The target is a bacterial KTSC domain-containing protein.

Target sequence: MERIRVSSSNIKEIGYLLGTLEILFKNNTIYQYKQVPENIYNQLINSSSKGTYFSENIKNEFPCRKIR

Starting minibinder sequence: MSPEQRRMMREIERMSERFHRRTRELMREVGPELREAVFDLQADAMDRIIALVENLSPEKYLEVRAIVDEVSAELERRYGPEGRRAAAASQ

In silico complex, binder last:
């Protein structure tokens, strides 16, 4: 899955495809969040603080799998 | 991306939206004991679909359609109203 680099204190890259949101964290772990609506991804990407948006709106709202 | 690949991707997006919507409905309808099983079945299918879409071709598009059809049918068979009624009747 393609990811883009972002400016954040804890997130390095973000990718999205077909309801799967993939996050590479600066500690080099990768998580996939499933069943994420595209509007949530768009709000994350356009947020001025992506780490905060993630923690408040995604982390505990969508099922996830650690893949690295 | 070619016009053909763009068209195939749009169709995959529509299939995926319907697939996600129906899976969420089923997760709400089954009890907490089965919710993870419903999620896992669909999530594994989506991982296969995403791998195919990374190098999309007409052949891979047909594989995506087949996966969605097969897994949707299995979700309905196991966790849809008819499947749940059949399981309850066997008890």
């Amino acid at each position: 899955m393609e990811r883009i680099r972002v400016s954040s204190s804890n997130i390095k890259e973000i990718g999205y495809l077909l309801g799967t949101l993939e996050i590479l964290f600066k500690n080099n772990t990768i998580y996939q969040y499933k069943q994420v609506p595209e509007n949530i991804y768009n709000q994350l990407i356009n947020s001025s603080s992506k780490g905060t948006y993630f923690s408040e709106n995604i982390k505990n709202e969508f099922p996830c799998r650690k893949i690295r | 991306m070619s016009p053909e690949q763009r068209r195939m991707m749009r169709e995959i997006e529509r299939m995926s939206e319907r697939f996600h919507r129906r899976t969420r409905e089923l997760m709400r309808e089954v009890g907490p004991e089965l919710r993870e099983a419903v999620f896992d079945l669909q999530a594994d299918a989506m991982d296969r679909i995403i791998a195919l879409v990374e190098n999309l071709s007409p052949e891979k598009y047909l594989e995506v359609r087949a996966i969605v059809d097969e897994v949707s049918a299995e979700l309905e068979r196991r966790y849809g109203p008819e499947g749940r009624r059949a399981a309850a009747a066997s008890q």

All structures and binding outcomes here are computed predictions about the interface, and none has been checked by experiment.

The first variant carries I50W. Binder I50, on helix 2, rests against target M1, L17 and T20. Predicted binding is far weaker, and the binder can no longer be placed reliably on the target. Tryptophan is probably too bulky for the space that isoleucine fills, and the starting design is retained.

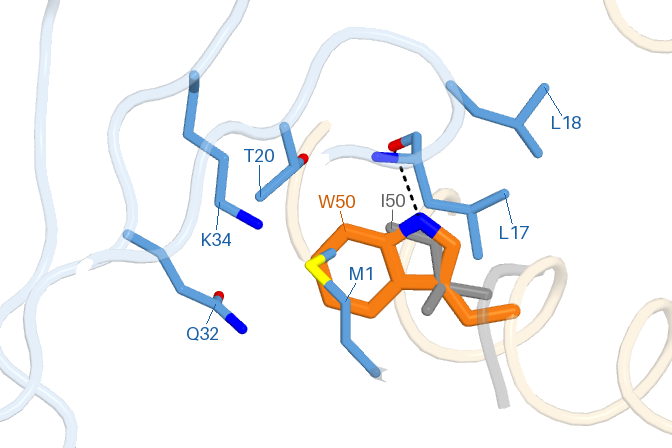
I50W beside target M1, L17, L18 and T20, with the old side chain gray, the new one orange and target residues blue. Only one of the repeated predictions is pictured each time, with dashes for its possible hydrogen bonds; only those that persist from model to model count as bonds in the text.

S16D changes a helix 1 serine that only grazes target L18. The mutation is predicted to be harmful and is dropped. Aspartate makes fuller contact with L18, but binder H20 loses its hydrogen bond to the L18 backbone. A likely cost is pressing a charged group, which prefers water, against a nonpolar side chain.

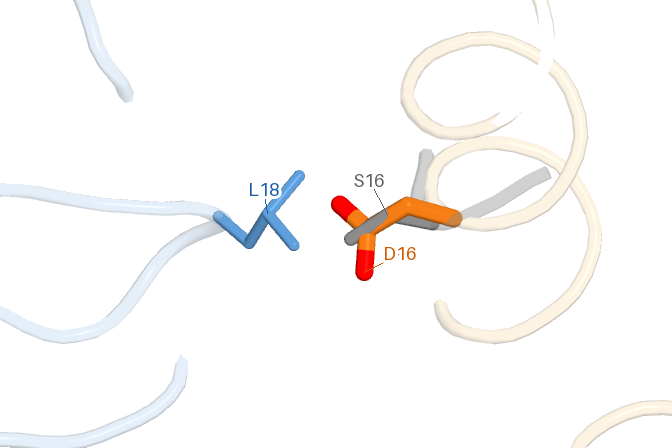
S16D beside target L18.

I49V trims a methyl group from a helix 2 residue at the fringe of target L18. Predicted affinity rises, and V49 joins the best design so far. Valine remains just as marginal to L18, while binder F39 gains contact with target R65. The helices may settle a little differently, though the local contacts do not explain the gain.

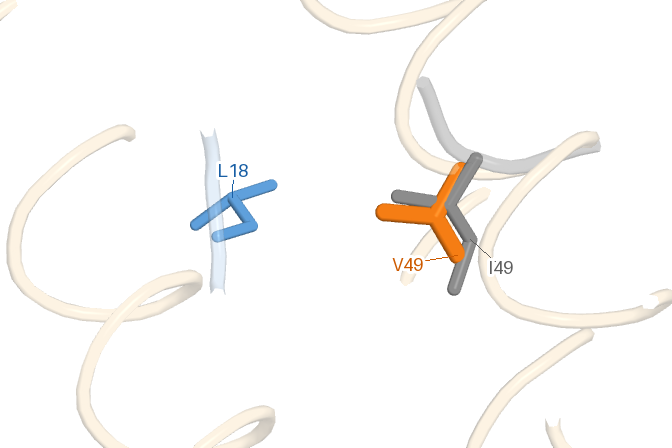
I49V near target L18.

F39E replaces the helix 2 phenylalanine lying across target K34, P63 and R65. This is predicted to diminish binding, so F39 stays. Glutamate keeps only the P63 contact, and binder H20 parts from target Q35. Although an acid might seem suited to lysine and arginine, their long side chains also offer nonpolar surface, which the ring probably covers better.

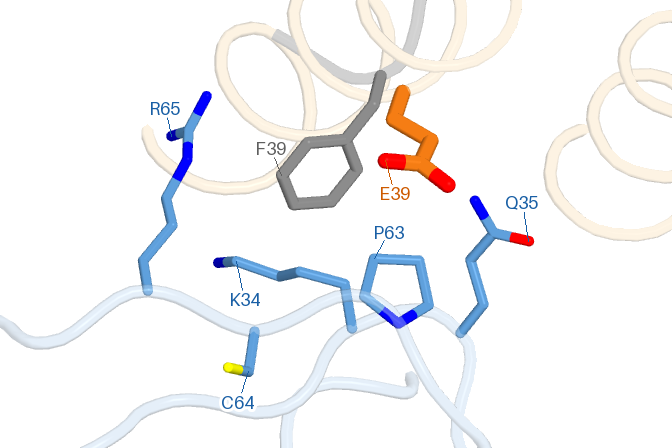
F39E with target K34, P63 and R65.

The next variant combines R24G, A43K and V53F. Binder R24 on helix 1 brushes target Q35, while on helix 2, A43 meets target K34 and V53 meets target L17 and L18. The set is predicted to be highly deleterious and is discarded. No reliable binding arrangement emerges. Glycine could loosen the helix, lysine could repel K34 and phenylalanine could crowd the leucines, but these effects cannot be separated.

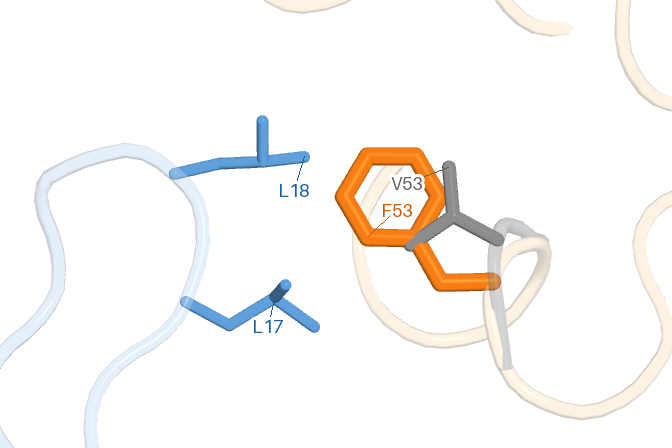
V53F near target L17 and L18, with the variant overlaid on the earlier design's pose.

H20N alters the helix 1 residue that hydrogen-bonds to the backbone of target L18 and touches target Q35. Predicted binding is stronger, and N20 is carried forward with V49. Asparagine preserves both interactions, while binder E13 and S16 now lean on L18 and binder T23 on Q35. The smaller polar side chain plausibly lets helix 1 sit closer without giving up its hydrogen bond.

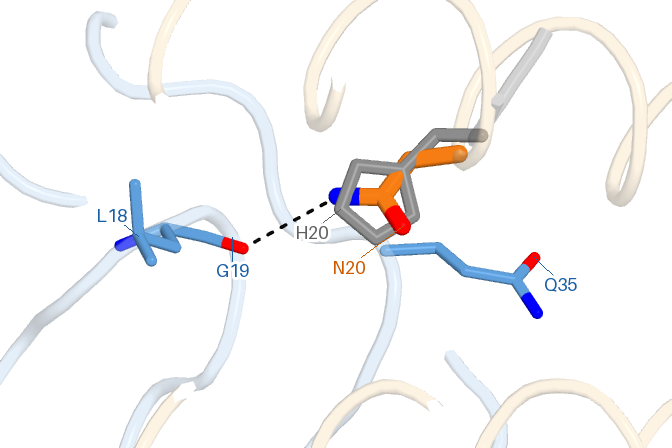
H20N with target L18, G19 and Q35.

N20Q, V49I and E70R come together. Binder N20 has the L18 and Q35 contacts just described, V49 skims target L18, and E70 on helix 3 has no lasting target contact. Predicted affinity falls, and none is kept. Q20 holds the backbone bond but leaves Q35. Binder I50 gains L18, whereas binder S16, T23 and M27 lose target L18, Q35 and P63, respectively. The longer amide may push helix 1 outward, and undoing the earlier I49V may add to the cost.

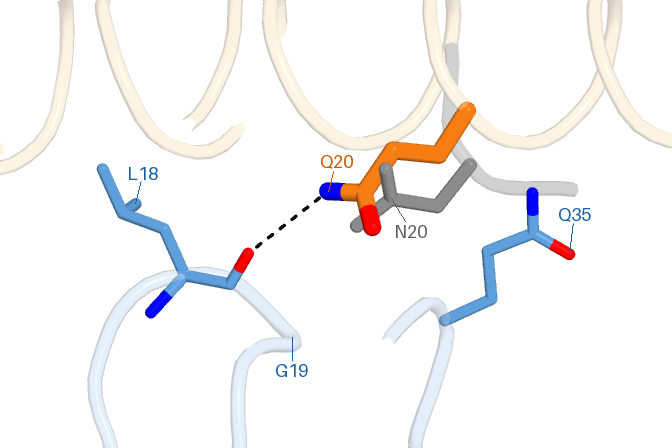
N20Q with target L18, G19 and Q35.

I50F puts a ring in place of the isoleucine that, in the best design so far, contacts target L17 and T20. It is predicted to be very harmful, so I50 remains. Phenylalanine reaches target M1 and L18 as well, but binder A43 loses target K34. As with tryptophan, extra bulk probably disturbs how helix 2 sits. Touching more residues need not mean fitting better.

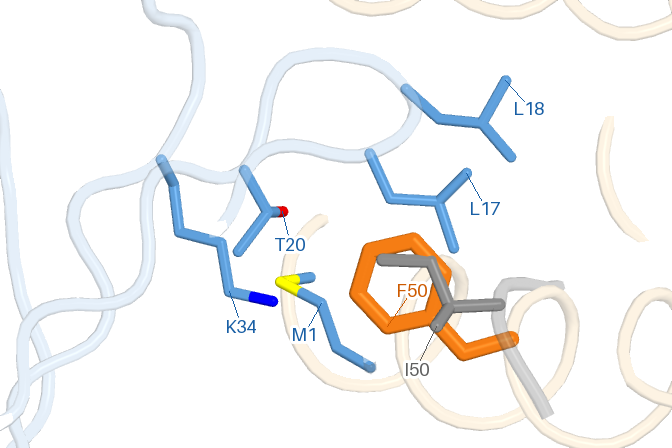
I50F among target M1, L17, L18, T20 and K34.

Another variant brings S16A, T23S and Q42Y. Binder S16 lies against target L18, T23 against target Q35, and Q42 on helix 2 both touches and hydrogen-bonds to Q35. Together they are predicted to boost binding, and all three enter the best design so far. A16 keeps L18, S23 largely withdraws from Q35, and Y42 spans Q35 and target K34, which binder A43 no longer contacts. Alanine may suit the nonpolar leucine and tyrosine may supply a broader surface, but no single mutation can be credited.

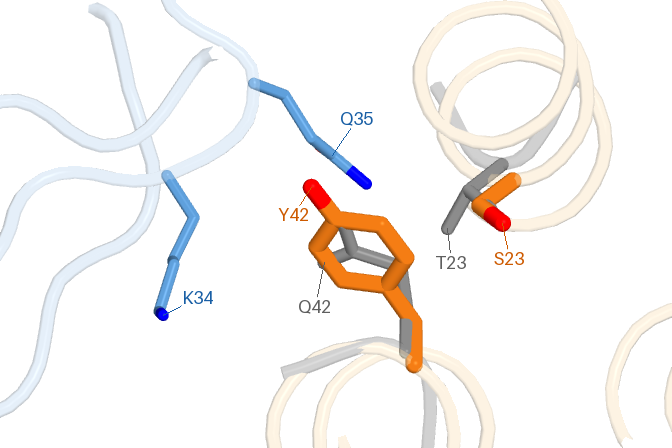
Q42Y and T23S with target K34 and Q35.

Y42N, A43Q and E54L all fall on helix 2. Binder Y42 covers target K34 and Q35, A43 now meets target R65, and E54 hydrogen-bonds to the backbone of target M1. Predicted affinity falls sharply, and the variant is set aside. N42 hydrogen-bonds to Q35 and Q43 contacts K34, but L54 only skims M1 and target L17. Binder D44 also loses its salt bridge to R65. Giving up the ring, the backbone bond and this bridge probably outweighs the new contacts.

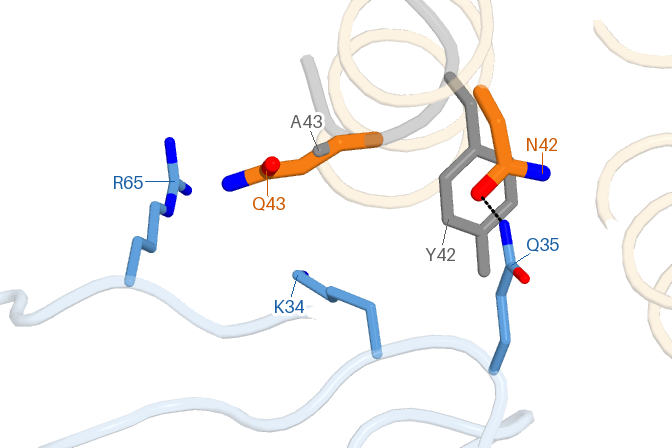
A43Q and Y42N with target K34, Q35 and R65.

E25R, D47S and I50S are tried as a group. Binder E25 on helix 1 has no regular target partner, D47 on helix 2 forms salt bridges with target K34 and R65, and I50 sits on target M1, L17 and T20. The group is predicted to diminish binding greatly and is rejected. None of the new residues holds a target contact, and the bridge from binder D44 to R65 disappears. The serines seem too short to replace either the charge pairing or the nonpolar fit, though their shares of the loss are unknown.

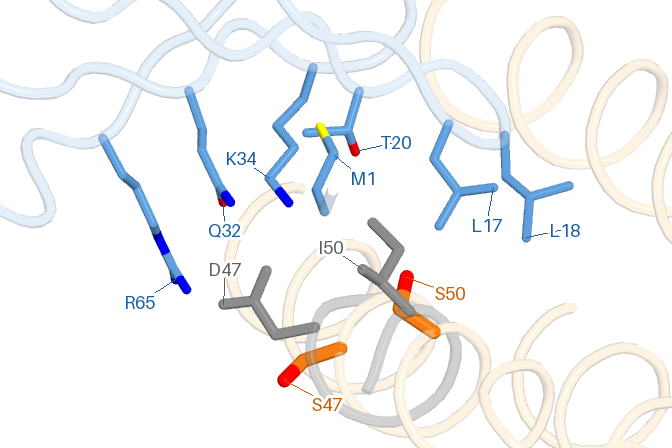
I50S and D47S with target M1, L17, T20, K34 and R65.

Next come R24E, F39V and D44E. Binder R24 now touches target Q35 and F62, F39 covers target K34, P63, C64 and R65, and D44 pairs with R65. Predicted binding is much weaker, and the mutations are dropped. E24 and E44 only brush Q35 and R65, respectively, and V39 retains just P63. Binder A16 leaves target L18, and binder N20 trades its L18 backbone bond for one to Q35. Losing the ring is one plausible cause, and the broken bridge suggests that an acid's position matters as well as its charge.

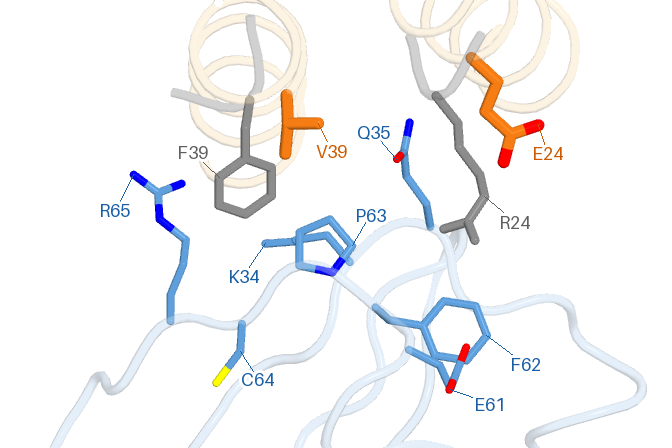
F39V and R24E with target K34, Q35, F62, P63 and R65.

E36Q removes a charge from a helix 2 position with no persistent target contact. It is predicted to be neutral and is not adopted. Glutamine finds no partner either, which probably explains why the swap matters so little.

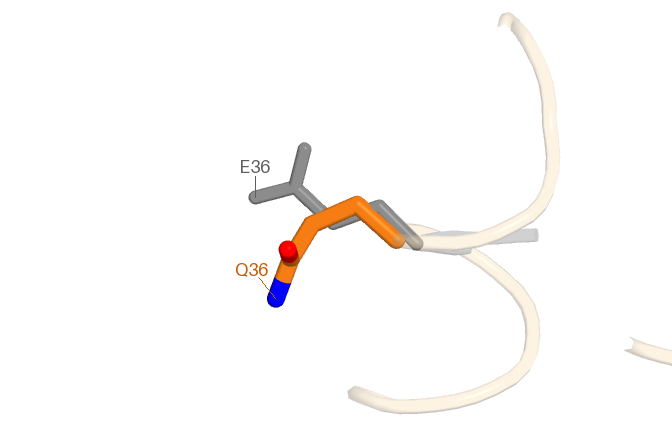
E36Q, with no target residue close enough to draw.

F39Q exchanges the ring covering target K34, P63, C64 and R65 for an uncharged amide. The change is predicted to be deleterious, so F39 stays. Q39 touches only P63. Binder N20 and S23 gain hydrogen bonds to target Q35, and D40 gains a backbone hydrogen bond with R65, but A16 and N20 lose their hold on target L18, and M27 leaves P63. Since glutamate behaved similarly, the missing ring is a likelier cause than charge alone.

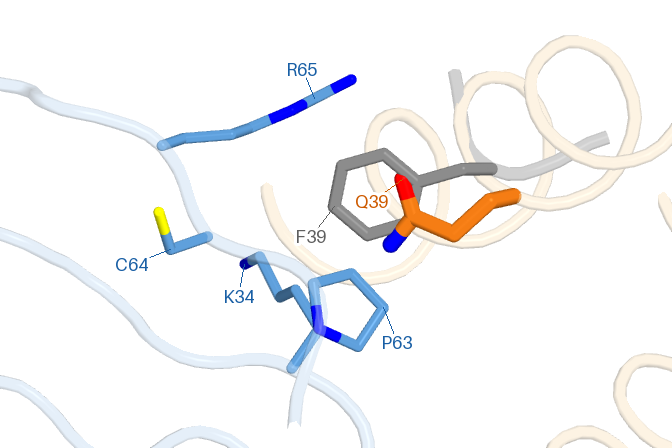
F39Q with target K34, P63, C64 and R65.

D40Q, D44P and D47E alter a row of helix 2 aspartates that all form salt bridges with target R65, with D47 also bridging to target K34. Predicted affinity falls, and the aspartates are retained. Q40 and P44 make no lasting contact, E47 scarcely reaches R65, and binder F39 loses target C64 and R65. Lost charge pairing is a likely reason, and proline may also distort the helix.

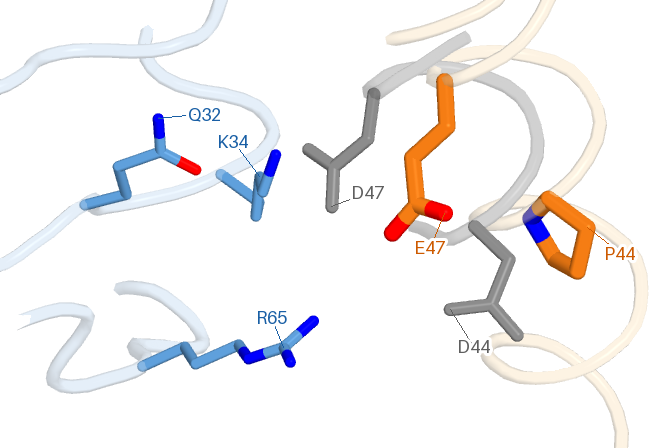
D47E and D44P with target Q32, K34 and R65.

A16L enlarges the helix 1 alanine facing target L18. This is predicted to be severely harmful, and A16 is kept. Leucine still touches L18, but binder N20 loses its backbone bond there, M46 loses its L18 contact, and M27 separates from target P63. The larger side chain probably acts as a wedge, so being nonpolar is not enough at this position.

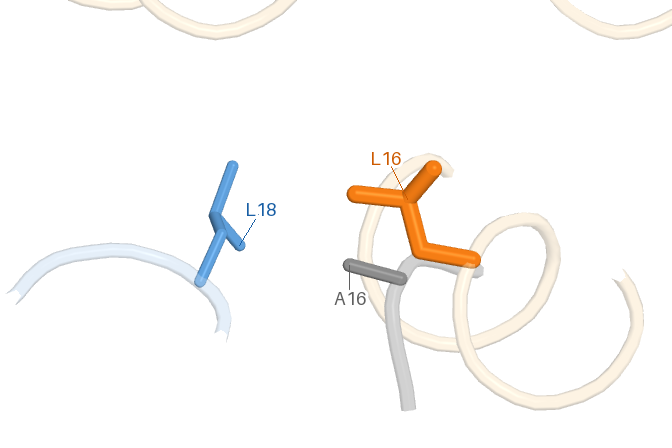
A16L beside target L18.

E70R, alone this time, reverses a charge on helix 3 at a position that does not engage the target. It is predicted to be harmless, with no real gain, and is not kept. R70 also stays out of contact. This suggests that the earlier loss with N20Q, V49I and E70R came from the other two mutations, although the background has since changed.

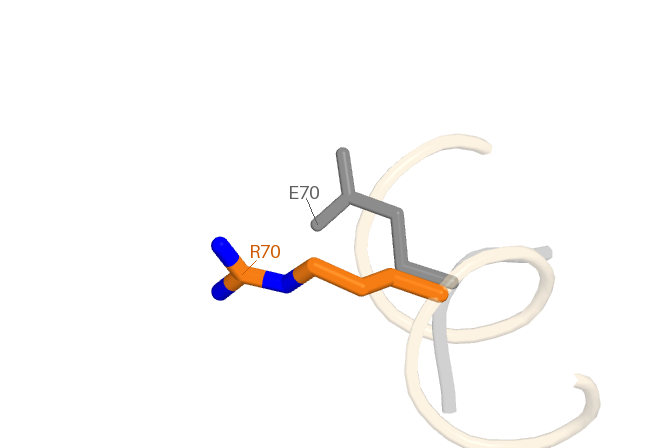
E70R, with no target residue near enough to show.

The best design overall carries S16A, H20N, T23S, Q42Y and I49V, and its predicted binding is far stronger than that of the start, with a confidently modelled interface.

Final sequence: MSPEQRRMMREIERMAERFNRRSRELMREVGPELREAVFDLYADAMDRVIALVENLSPEKYLEVRAIVDEVSAELERRYGPEGRRAAAASQ

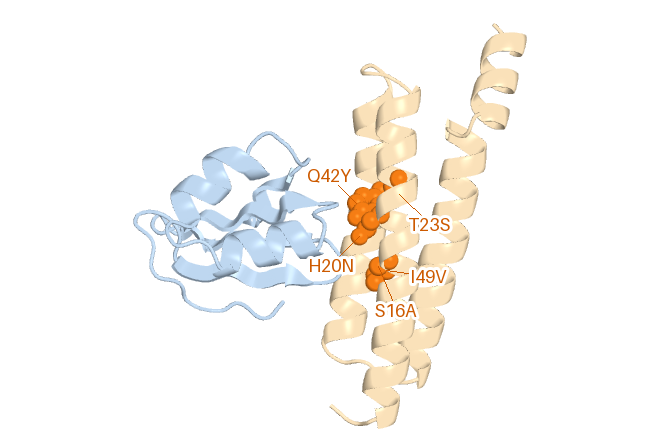
The final complex, with the target pale blue, the binder pale orange and side chains that differ from the start as orange spheres.

The predictions favor a binder that surrounds target L18 closely without crowding it. Binder M9, I12, E13, A16, M46 and V53 form this mostly nonpolar cradle. Position 16 does best small and uncharged, position 20 with a compact asparagine bonding to the L18 backbone, and position 49 with valine rather than isoleucine. Nearby, a medium-sized aliphatic I50 fits target M1, L17 and T20, while binder E54 bonds to the M1 backbone.

Across the rest of the site, the predictions favor aromatic surface alongside short acids. Binder F39 covers target K34 and P63 through R65, and Y42, gained as part of a group, covers K34 and Q35. Binder R24 and M27 add contacts with target Q35, F62 and P63, while binder D40, D44 and D47 pair with target R65, and D47 with K34 too. The changes to avoid are aromatic bulk at 50, a large or acidic residue at 16, a polar replacement for F39 and, judging from combined mutations only, disruption of the aspartate row.